The target is the ribonuclease VapC: MNYLLDTNVVSELRKPARRADKAVRSWIAARAPADLYLSAITLLEIELGIARLSRRDGTQSDRLRSWLENDLLDVFNGRILPVDVPVARHAGRLHVPDPRPERDALIAATATAHHMTVVTRNAADFEPMQVSVTNPWL

The starting binder is a nanobody, numbered sequentially along its chain: QVQLQESGGGLVEAGGSLRLSCLGSGLYSYIYRNGWFRQAPGKEREFVASISDVRGRTNYADSVKGRFTISRDNAKNTVYLQMSSLKPEDTAVYYCAGKHLLFDIVWGQGTQVTVSS

Predicted structure:
């Protein structure tokens, strides 16, 4: 079973063990690392967060940059999925009949194209897009 | 779970060489970055060397550059620290460390290196 981690899962994993949700940590620990993937959209969201944070707190922004470059990208090397032509075409179709949040549609389309389950705290946001979803907080 | 076990420590004369090994074990043991640290009596644990499993990038503390080499054998799931030109100030307990999927640090139990003058 292959899993596409939403950004909120990745953010939870960055927390020190004592502050991270224990169910999320247990869920991740029970998976083979090779079955865990990210979307390029998650990198977009992390880069945006770093850029926003740099305007308020450069020290914290540098720490987040270091974690991205030295931890996240190494862990998921070879398992970060692009928004390619099939994904873009499917994501476009998800907006009809009902418009969706743009980034969620791209993540859902990525999961569909690769036969993956979306892992997220916000399962309700993904369920209308007919993608397999699990919430590790439950 | 993930476990790290050091070996290869011992007593060695100044100017000598020693090779430390760190064997990783455990189900789903994905260590993406390995390192060596050391702690002399009464001092804080200090960084010695690191290697990224995926890219092979290495980093060294200034005090060991040119004398120590970190390497990894993925087939054996083992990390090495080759120590050369050893000095009495290299005397310490050497700890293997690894970062795994949960971004936690896993530590070995340590191996003593004693360099006699």
């Amino acid at each position: 079973m292959n899993y596409l981690l939403d950004t909120n899962v990745v953010s939870e994993l960055r927390k020190p063990a004592r502050r991270a949700d224990k169910a999320v940590r247990s869920w991740i620990a029970a998976r083979a690392p090779a079955d865990l993937y990210l979307s390029a959209i998650t990198l977009l969201e992390i880069e945006l967060g770093i850029a926003r944070l740099s305007r308020r707190d450069g020290t914290q922004s540098d720490r987040l940059r270091s974690w991205l470059e030295n931890d996240l990208l190494d862990v998921f090397n070879g398992r970060i999925l692009p928004v390619d032509v099939p994904v873009a075409r499917h994501a476009g179709r998800l907006h009809v009949p009902d418009p969706r949040p743009e980034r969620d549609a791209l993540i859902a389309a990525t999961a569909t194209a690769h036969h993956m389950t979306v892992v997220t705290r916000n399962a309700a946001d993904f369920e209308p897009m007919q993608v397999s979803v699990t919430n590790p907080w439950l | 779970q993930v476990q790290l076990q050091e070996s290869g420590g011992g007593l060695v004369e100044a100017g000598g060489s020693l090779r430390l090994s760190c064997l990783g074990s455990g189900l789903y043991s994905y260590i993406y970055r390995n390192g060596w640290f050391r702690q002399a009596p009464g001092k804080e644990r200090e960084f010695v060397a690191s290697i990224s499993d995926v890219r092979g990038r290495t980093n060294y503390a200034d005090s060991v550059k040119g004398r120590f080499t970190i390497s990894r054998d993925n087939a054996k799931n083992t990390v090495y620290l080759q120590m050369s030109s050893l000095k009495p100030e290299d005397t310490a307990v050497y700890y293997c460390a690894g970062k795994h999927l949960l971004f936690d640090i896993v530590w070995g139990q340590g191996t003593q290196v004693t360099v006699s003058s």

Every structure and binding effect described here comes from computation, not measurement.

The first variant is Phe103Gly, and its predicted binding is weaker than that of the starting design, its parent. In the parent, this CDR3 phenylalanine lies against the target's Leu13, Trp67, Asp71, Leu72 and Val75, a mostly hydrophobic patch that suits an aromatic ring. Glycine has no side chain to put there, and the variant cannot be placed reliably on the target. This particular parent seems to depend on the ring to settle into position.

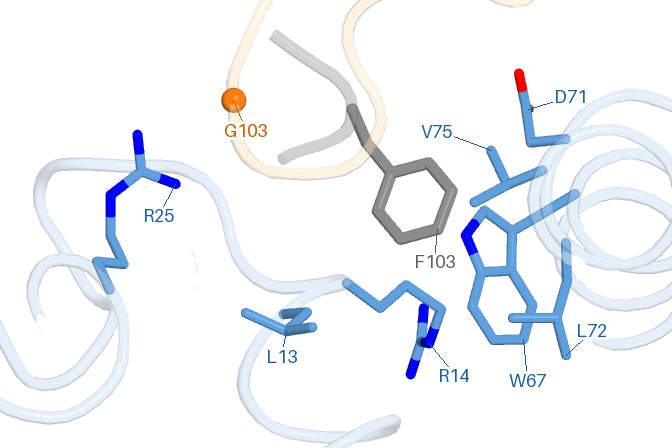
Phe103Gly laid onto the parent's pose near target Leu13, Trp67 and Val75, with the old side chain in gray, the new residue in orange and target residues in blue. Throughout, dashed lines are the polar contacts of just the one model drawn; the text goes by what most predictions agree on, which may be fewer bonds.

Tyr30Val+Leu101Ala+Leu102Phe+Phe103Met ranks far worse. In the parent, Tyr30 of CDR1 rests on the target's Pro33. In CDR3, Leu101 touches target Ile28, Pro33 and Leu36, while Leu102 touches target Arg25 and Ile28. The edits shrink two of these side chains, enlarge another and swap the ring at 103 for a flexible chain. No dependable pose emerges, which suggests that being hydrophobic is not enough and shape matters too.

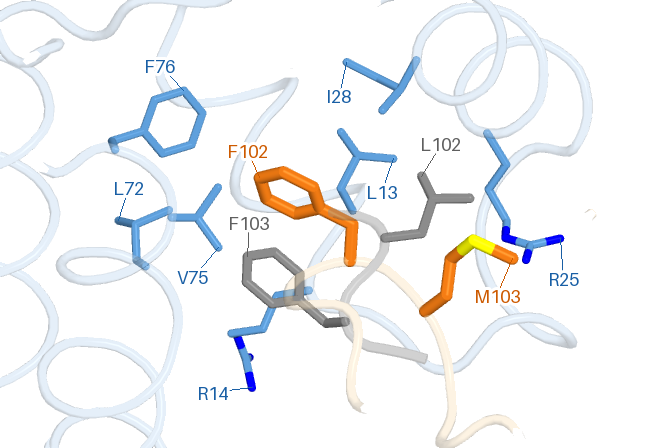
Leu102Phe and Phe103Met, with target Leu13, Arg25, Ile28 and Val75.

Tyr32Asn+Val54Ile+Leu102Phe+Asp104Asn brings a large predicted loss. The parent's Tyr32, in CDR1, hydrogen-bonds to the target's Asp71 and lays its ring against Asp71, Asp74 and Val75. Asparagine can also hydrogen-bond, but it is shorter and has no ring. In CDR3, Asp104Asn removes the charge that pairs with target Arg25. The other edits add bulk, at CDR2 position 54 beside target Asn77 and at 102 beside target Ile28. The pose is uncertain, and any of these edits could be responsible.

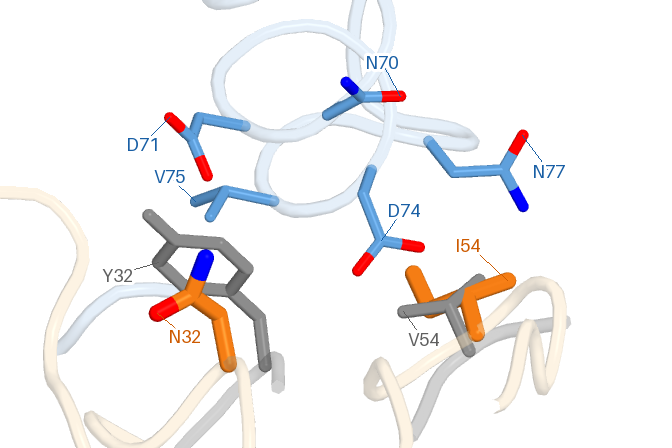
Tyr32Asn and Val54Ile, with target Asp71, Asp74, Val75 and Asn77.

With Tyr30Phe+Tyr32Val+Leu101Phe+Asp104Ala, predicted binding is much weaker. Binder position 30 loses its hydroxyl, 32 loses both ring and hydroxyl, and 101 brings a larger side chain to the target's Ile28 and Pro33. Alanine at 104 cannot form the salt bridge to target Arg25. Giving up polar partners for charged target residues is a plausible cost, though there is no trustworthy pose to confirm it.

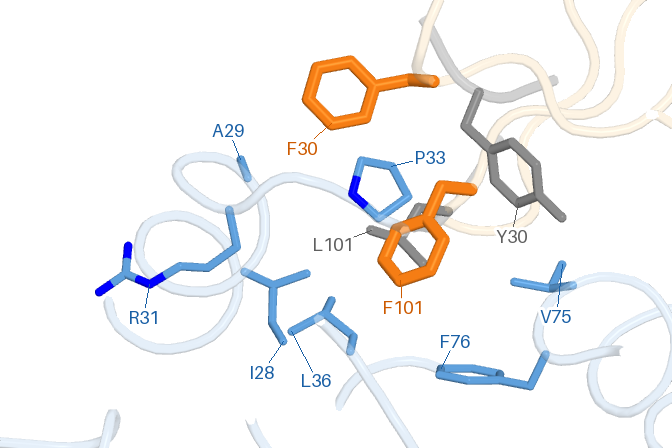
Leu101Phe and Tyr30Phe, with target Ile28, Pro33 and Leu36.

Tyr30Arg+Val54Ser+Leu101Ile+Phe103Leu comes out behind in the prediction. Two aromatic contacts are altered: a long, charged arginine replaces the ring on the target's Pro33, and a smaller leucine replaces the ring by target Trp67. The edits at 54 and 101 are milder, one turning a small side chain polar and the other moving a branch point. The variant's placement is unresolved, so these edits cannot be judged separately.

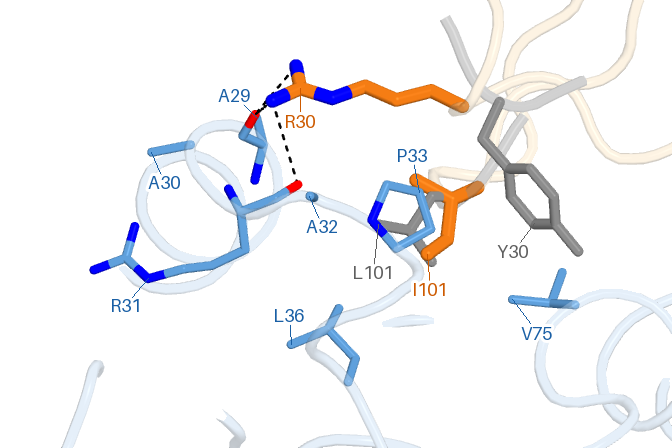
Tyr30Arg and Leu101Ile, with target Arg31, Pro33, Leu36 and Val75.

Phe103Lys ranks worse, and the starting design remains the parent. Lysine has a greasy stem and could in principle pair with the target's Asp71, yet no convincing pose appears. A flexible chain with a charged tip is probably a poor substitute for a ring among target Leu13, Trp67, Leu72 and Val75.

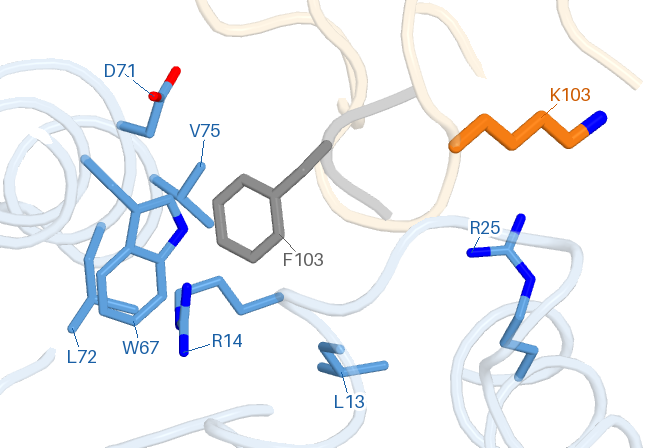
Phe103Lys laid onto the parent's pose, with target Leu13, Trp67, Asp71 and Leu72.

Tyr30Ile gives a predicted loss. Aromatic rings stack well against proline, as the parent's Tyr30 appears to do with the target's Pro33. Isoleucine stays hydrophobic but offers neither a flat face nor a hydroxyl, and the binder's position becomes uncertain. Because the edit stands alone, it shows that the tyrosine matters to the prediction despite its modest contact.

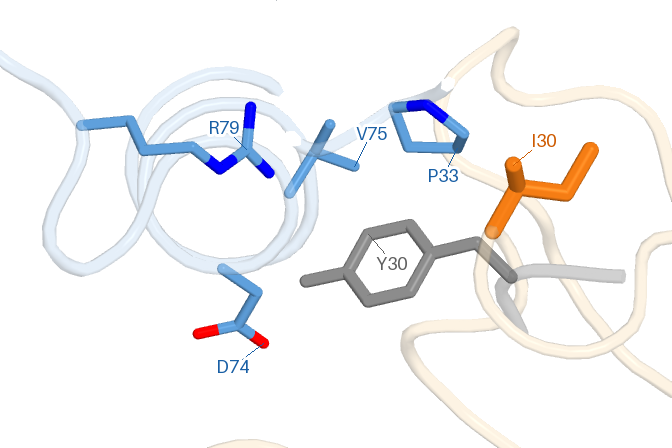
Tyr30Ile laid onto the parent's pose, with target Pro33, Asp74 and Val75.

For Ser29Asn+Asn34Val+Val54Ser+Leu101Ile, predicted binding is stronger. In CDR1, Asn29 just grazes the target's Pro33, where serine made no lasting contact, and position 34 stays out of the interface. Ser54 keeps the contact that valine had with target Asn77, a polar neighbor that may suit it. Ile101 holds on to target Pro33 but trades Ile28 and Leu36 for Val75, and the binder's Phe103 loses touch with target Leu72.

No single edit can take the credit. Val54Ser and Leu101Ile also appeared in a variant that ranked worse, so their companions evidently matter. All four edits are carried forward in the new parent.

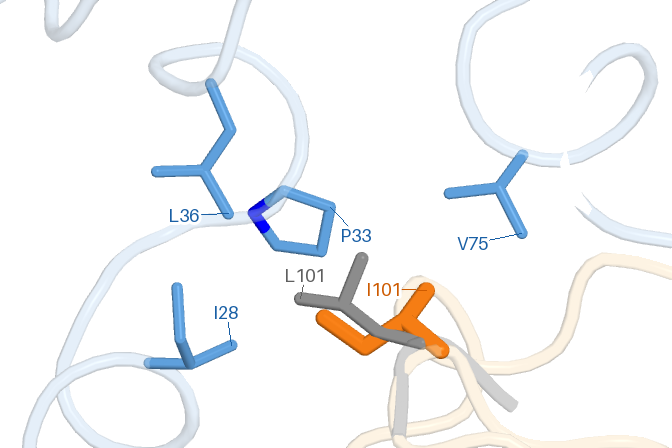
Leu101Ile, with target Ile28, Pro33, Leu36 and Val75.

Asp53Leu comes out ahead in the prediction and is kept. Neither side chain at this CDR2 position makes a persistent contact with the target, and the salt bridges from binder Arg33 to target Asp71 and from binder Arg57 to target Asp74 actually disappear. The contacts do not explain the gain. Removing a negative charge may help near an acidic stretch of the target, or leucine may change how the loop sits.

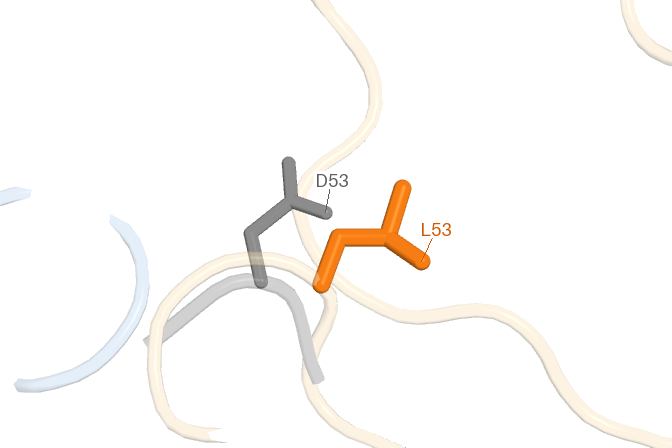
Asp53Leu, with no target residue close enough to be drawn.

Leu102Ile ranks about the same as the parent and is not kept. Leu102 touches the target's Arg25 and Ile28 and makes a backbone hydrogen bond to Arg25. Isoleucine keeps Ile28 and picks up target Ala29 but lets go of Arg25, while the binder's Tyr30 gains a contact with target Arg31. The exchanges seem to cancel, suggesting that this helical surface accepts either aliphatic shape.

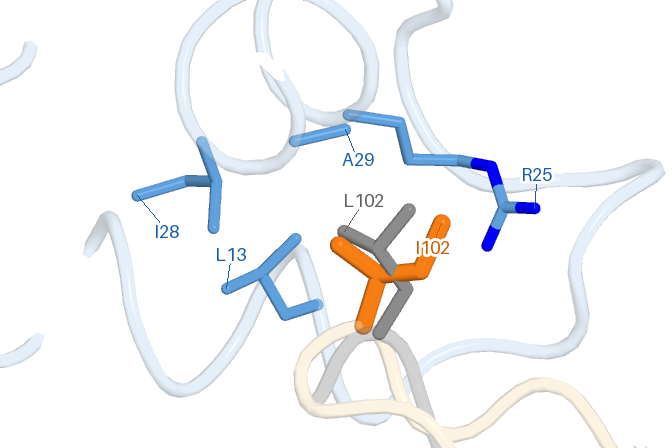
Leu102Ile, with target Arg25, Ile28 and Ala29.

Arg33Ser+Lys99Arg+Ile101Val+Phe103Val falls far behind in the prediction. The parent's Arg33, in CDR1, hydrogen-bonds to the backbone of target Asn70 and at this stage pairs with target Asp74. Serine does neither. In CDR3, Arg99 preserves the salt bridge that lysine made to target Asp71, but Val101 retains only target Val75 and loses Pro33. Val103 leaves the hydrophobic patch and merely brushes target Ala17 and Arg25.

The unedited neighbors are affected too. The binder's Leu102 moves from target Arg25 to Ala29, and its Asp104 loses the salt bridge to Arg25. The loss probably reflects thinner contacts on both sides of the site, though the edits' shares cannot be separated.

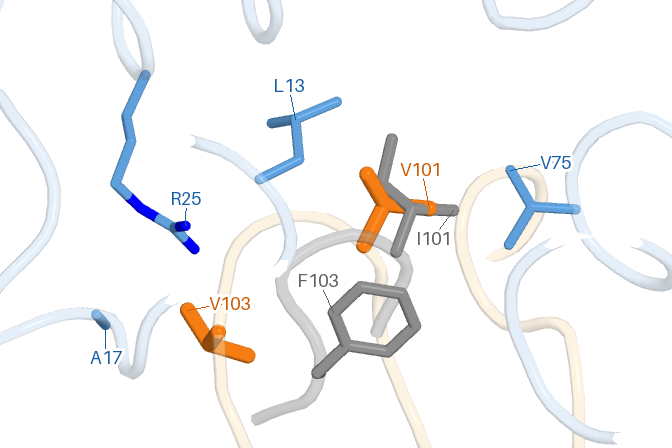
Phe103Val and Ile101Val, with the parent laid onto the new pose, near target Leu13, Ala17, Arg25 and Val75.

Phe103Gly, now made on the current parent, gives a predicted gain. The ring's contacts with the target's Leu13, Trp67, Asp71 and Val75 vanish, and glycine makes no stable ones of its own. Elsewhere, however, the binder's Tyr30 gains a hydrogen bond to the backbone of target Ala29, and its Leu102 comes to rest on that same alanine. Less bulk and a more flexible CDR3 may let these residues seat more closely.

The same edit ranked worse in the starting design. The edits accumulated since then may hold the binder well enough that the ring is no longer needed. An edit's value can depend on its background, and this time the glycine is carried forward.

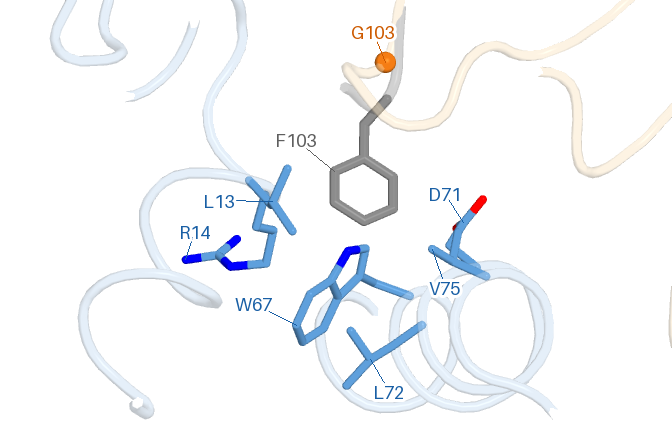
Phe103Gly, with target Leu13, Trp67, Asp71 and Val75.

Tyr30Glu+Ser52Asn+Lys99Asn+Asp104Phe ranks far worse. The parent's Tyr30 now hydrogen-bonds to the backbone of target Ala29 and Arg31 while resting on Pro33, a combination glutamate is unlikely to reproduce. Ser52 in CDR2 hydrogen-bonds to target Asp74, where asparagine would need more room. The other edits remove the charges that pair with target Asp71 and Arg25. With so many polar contacts disturbed, it is unsurprising that no reliable pose is found.

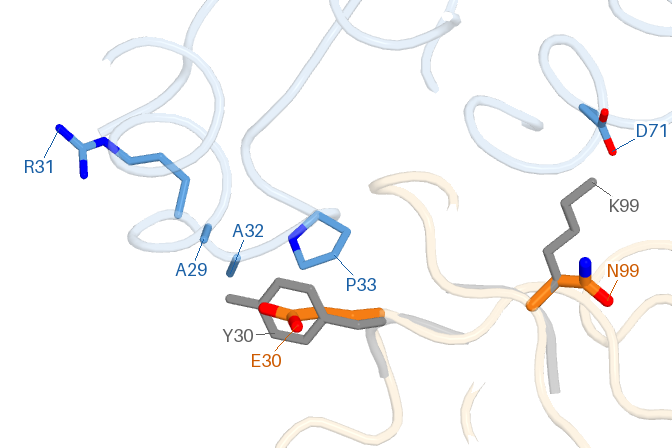
Tyr30Glu and Lys99Asn, with target Ala29, Arg31, Pro33 and Asp71.

Ser54Tyr weakens predicted binding. The parent's serine touches the target's Asn77 and hydrogen-bonds to the backbone of target Asp74. Tyrosine keeps the Asn77 contact but loses the hydrogen bond. Both residues carry a hydroxyl, but tyrosine holds it at the far end of a ring, probably too far out for this close approach.

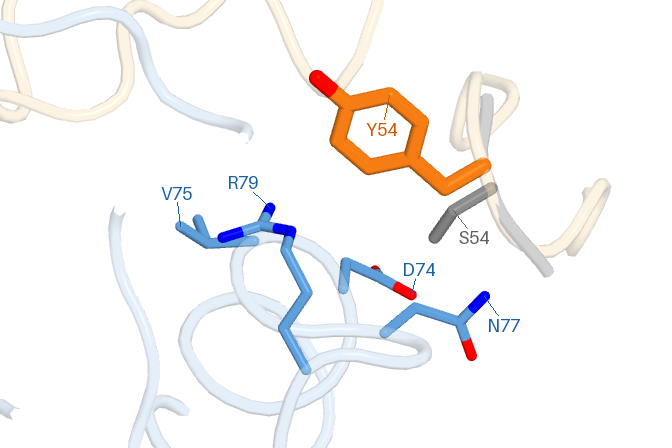
Ser54Tyr, with target Asp74, Val75 and Asn77.

Tyr30Phe+Tyr32Trp+Arg33Gln+Asp104Pro produces a large predicted loss. Binder positions 30 and 32 stay aromatic but lose their hydroxyls, the likely source of the hydrogen bonds to the target's backbone at Ala29 and Arg31 and to its Asp71. Glutamine cannot maintain the salt bridge that Arg33 now makes to target Asp71. Proline removes the partner of target Arg25 and constrains the CDR3 backbone. The pose is too uncertain to show which edit matters most.

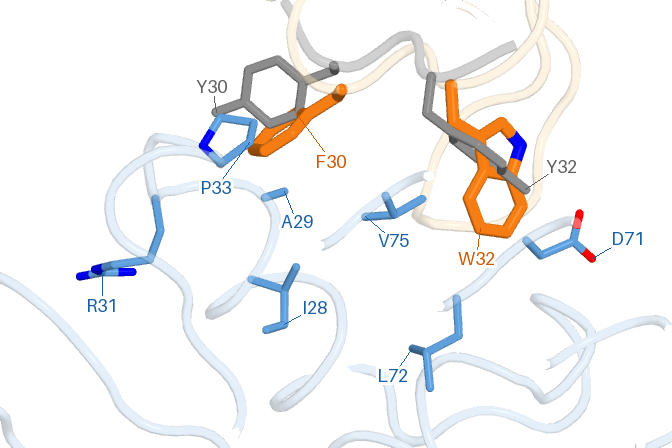
Tyr30Phe and Tyr32Trp, with target Ala29, Arg31, Pro33, Asp71 and Val75.

The best design overall carries Ser29Asn+Asn34Val+Asp53Leu+Val54Ser+Leu101Ile+Phe103Gly. It ranks far better than the starting design, and its interface is predicted with confidence.

Its sequence is: QVQLQESGGGLVEAGGSLRLSCLGSGLYNYIYRVGWFRQAPGKEREFVASISLSRGRTNYADSVKGRFTISRDNAKNTVYLQMSSLKPEDTAVYYCAGKHILGDIVWGQGTQVTVSS

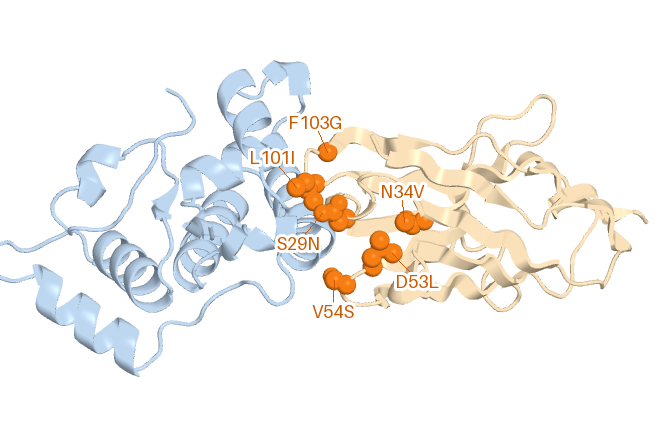
The final complex, with the target in pale blue, the binder in pale orange and the side chains that differ from the start as orange spheres.

On this target, the predictions favor a binder that meets an acidic helix with positive charges and hydrogen-bond donors. The binder's Arg33 and Lys99 pair with target Asp71, and its Arg55 pairs with Asp74. Its Arg55 and Arg57 also bond to the backbone of target Glu69, and Arg33 and Arg57 reach target Asn70. Binder Tyr32 supplies a hydrogen bond to Asp71 and a ring against Val75, while small serines at 52 and 54 fit close to Asp74. On the other side of the site, the predictions favor tyrosine at binder position 30 for target Pro33 and the nearby backbone, and medium-sized aliphatic side chains at 101 and 102 for target Pro33, Val75 and Ile28. An aspartate at 104 answers target Arg25.

The predictions disfavor replacing Tyr30, putting a bulky ring at 54 and keeping the aspartate at 53. Every variant that altered Tyr32 or removed the charge at 33, 99 or 104 ranked far worse, although always alongside other edits. Position 103 depends on context: the starting design does better with phenylalanine than with glycine or lysine, but the improved one does better with glycine, leaving the patch around target Trp67 unfilled.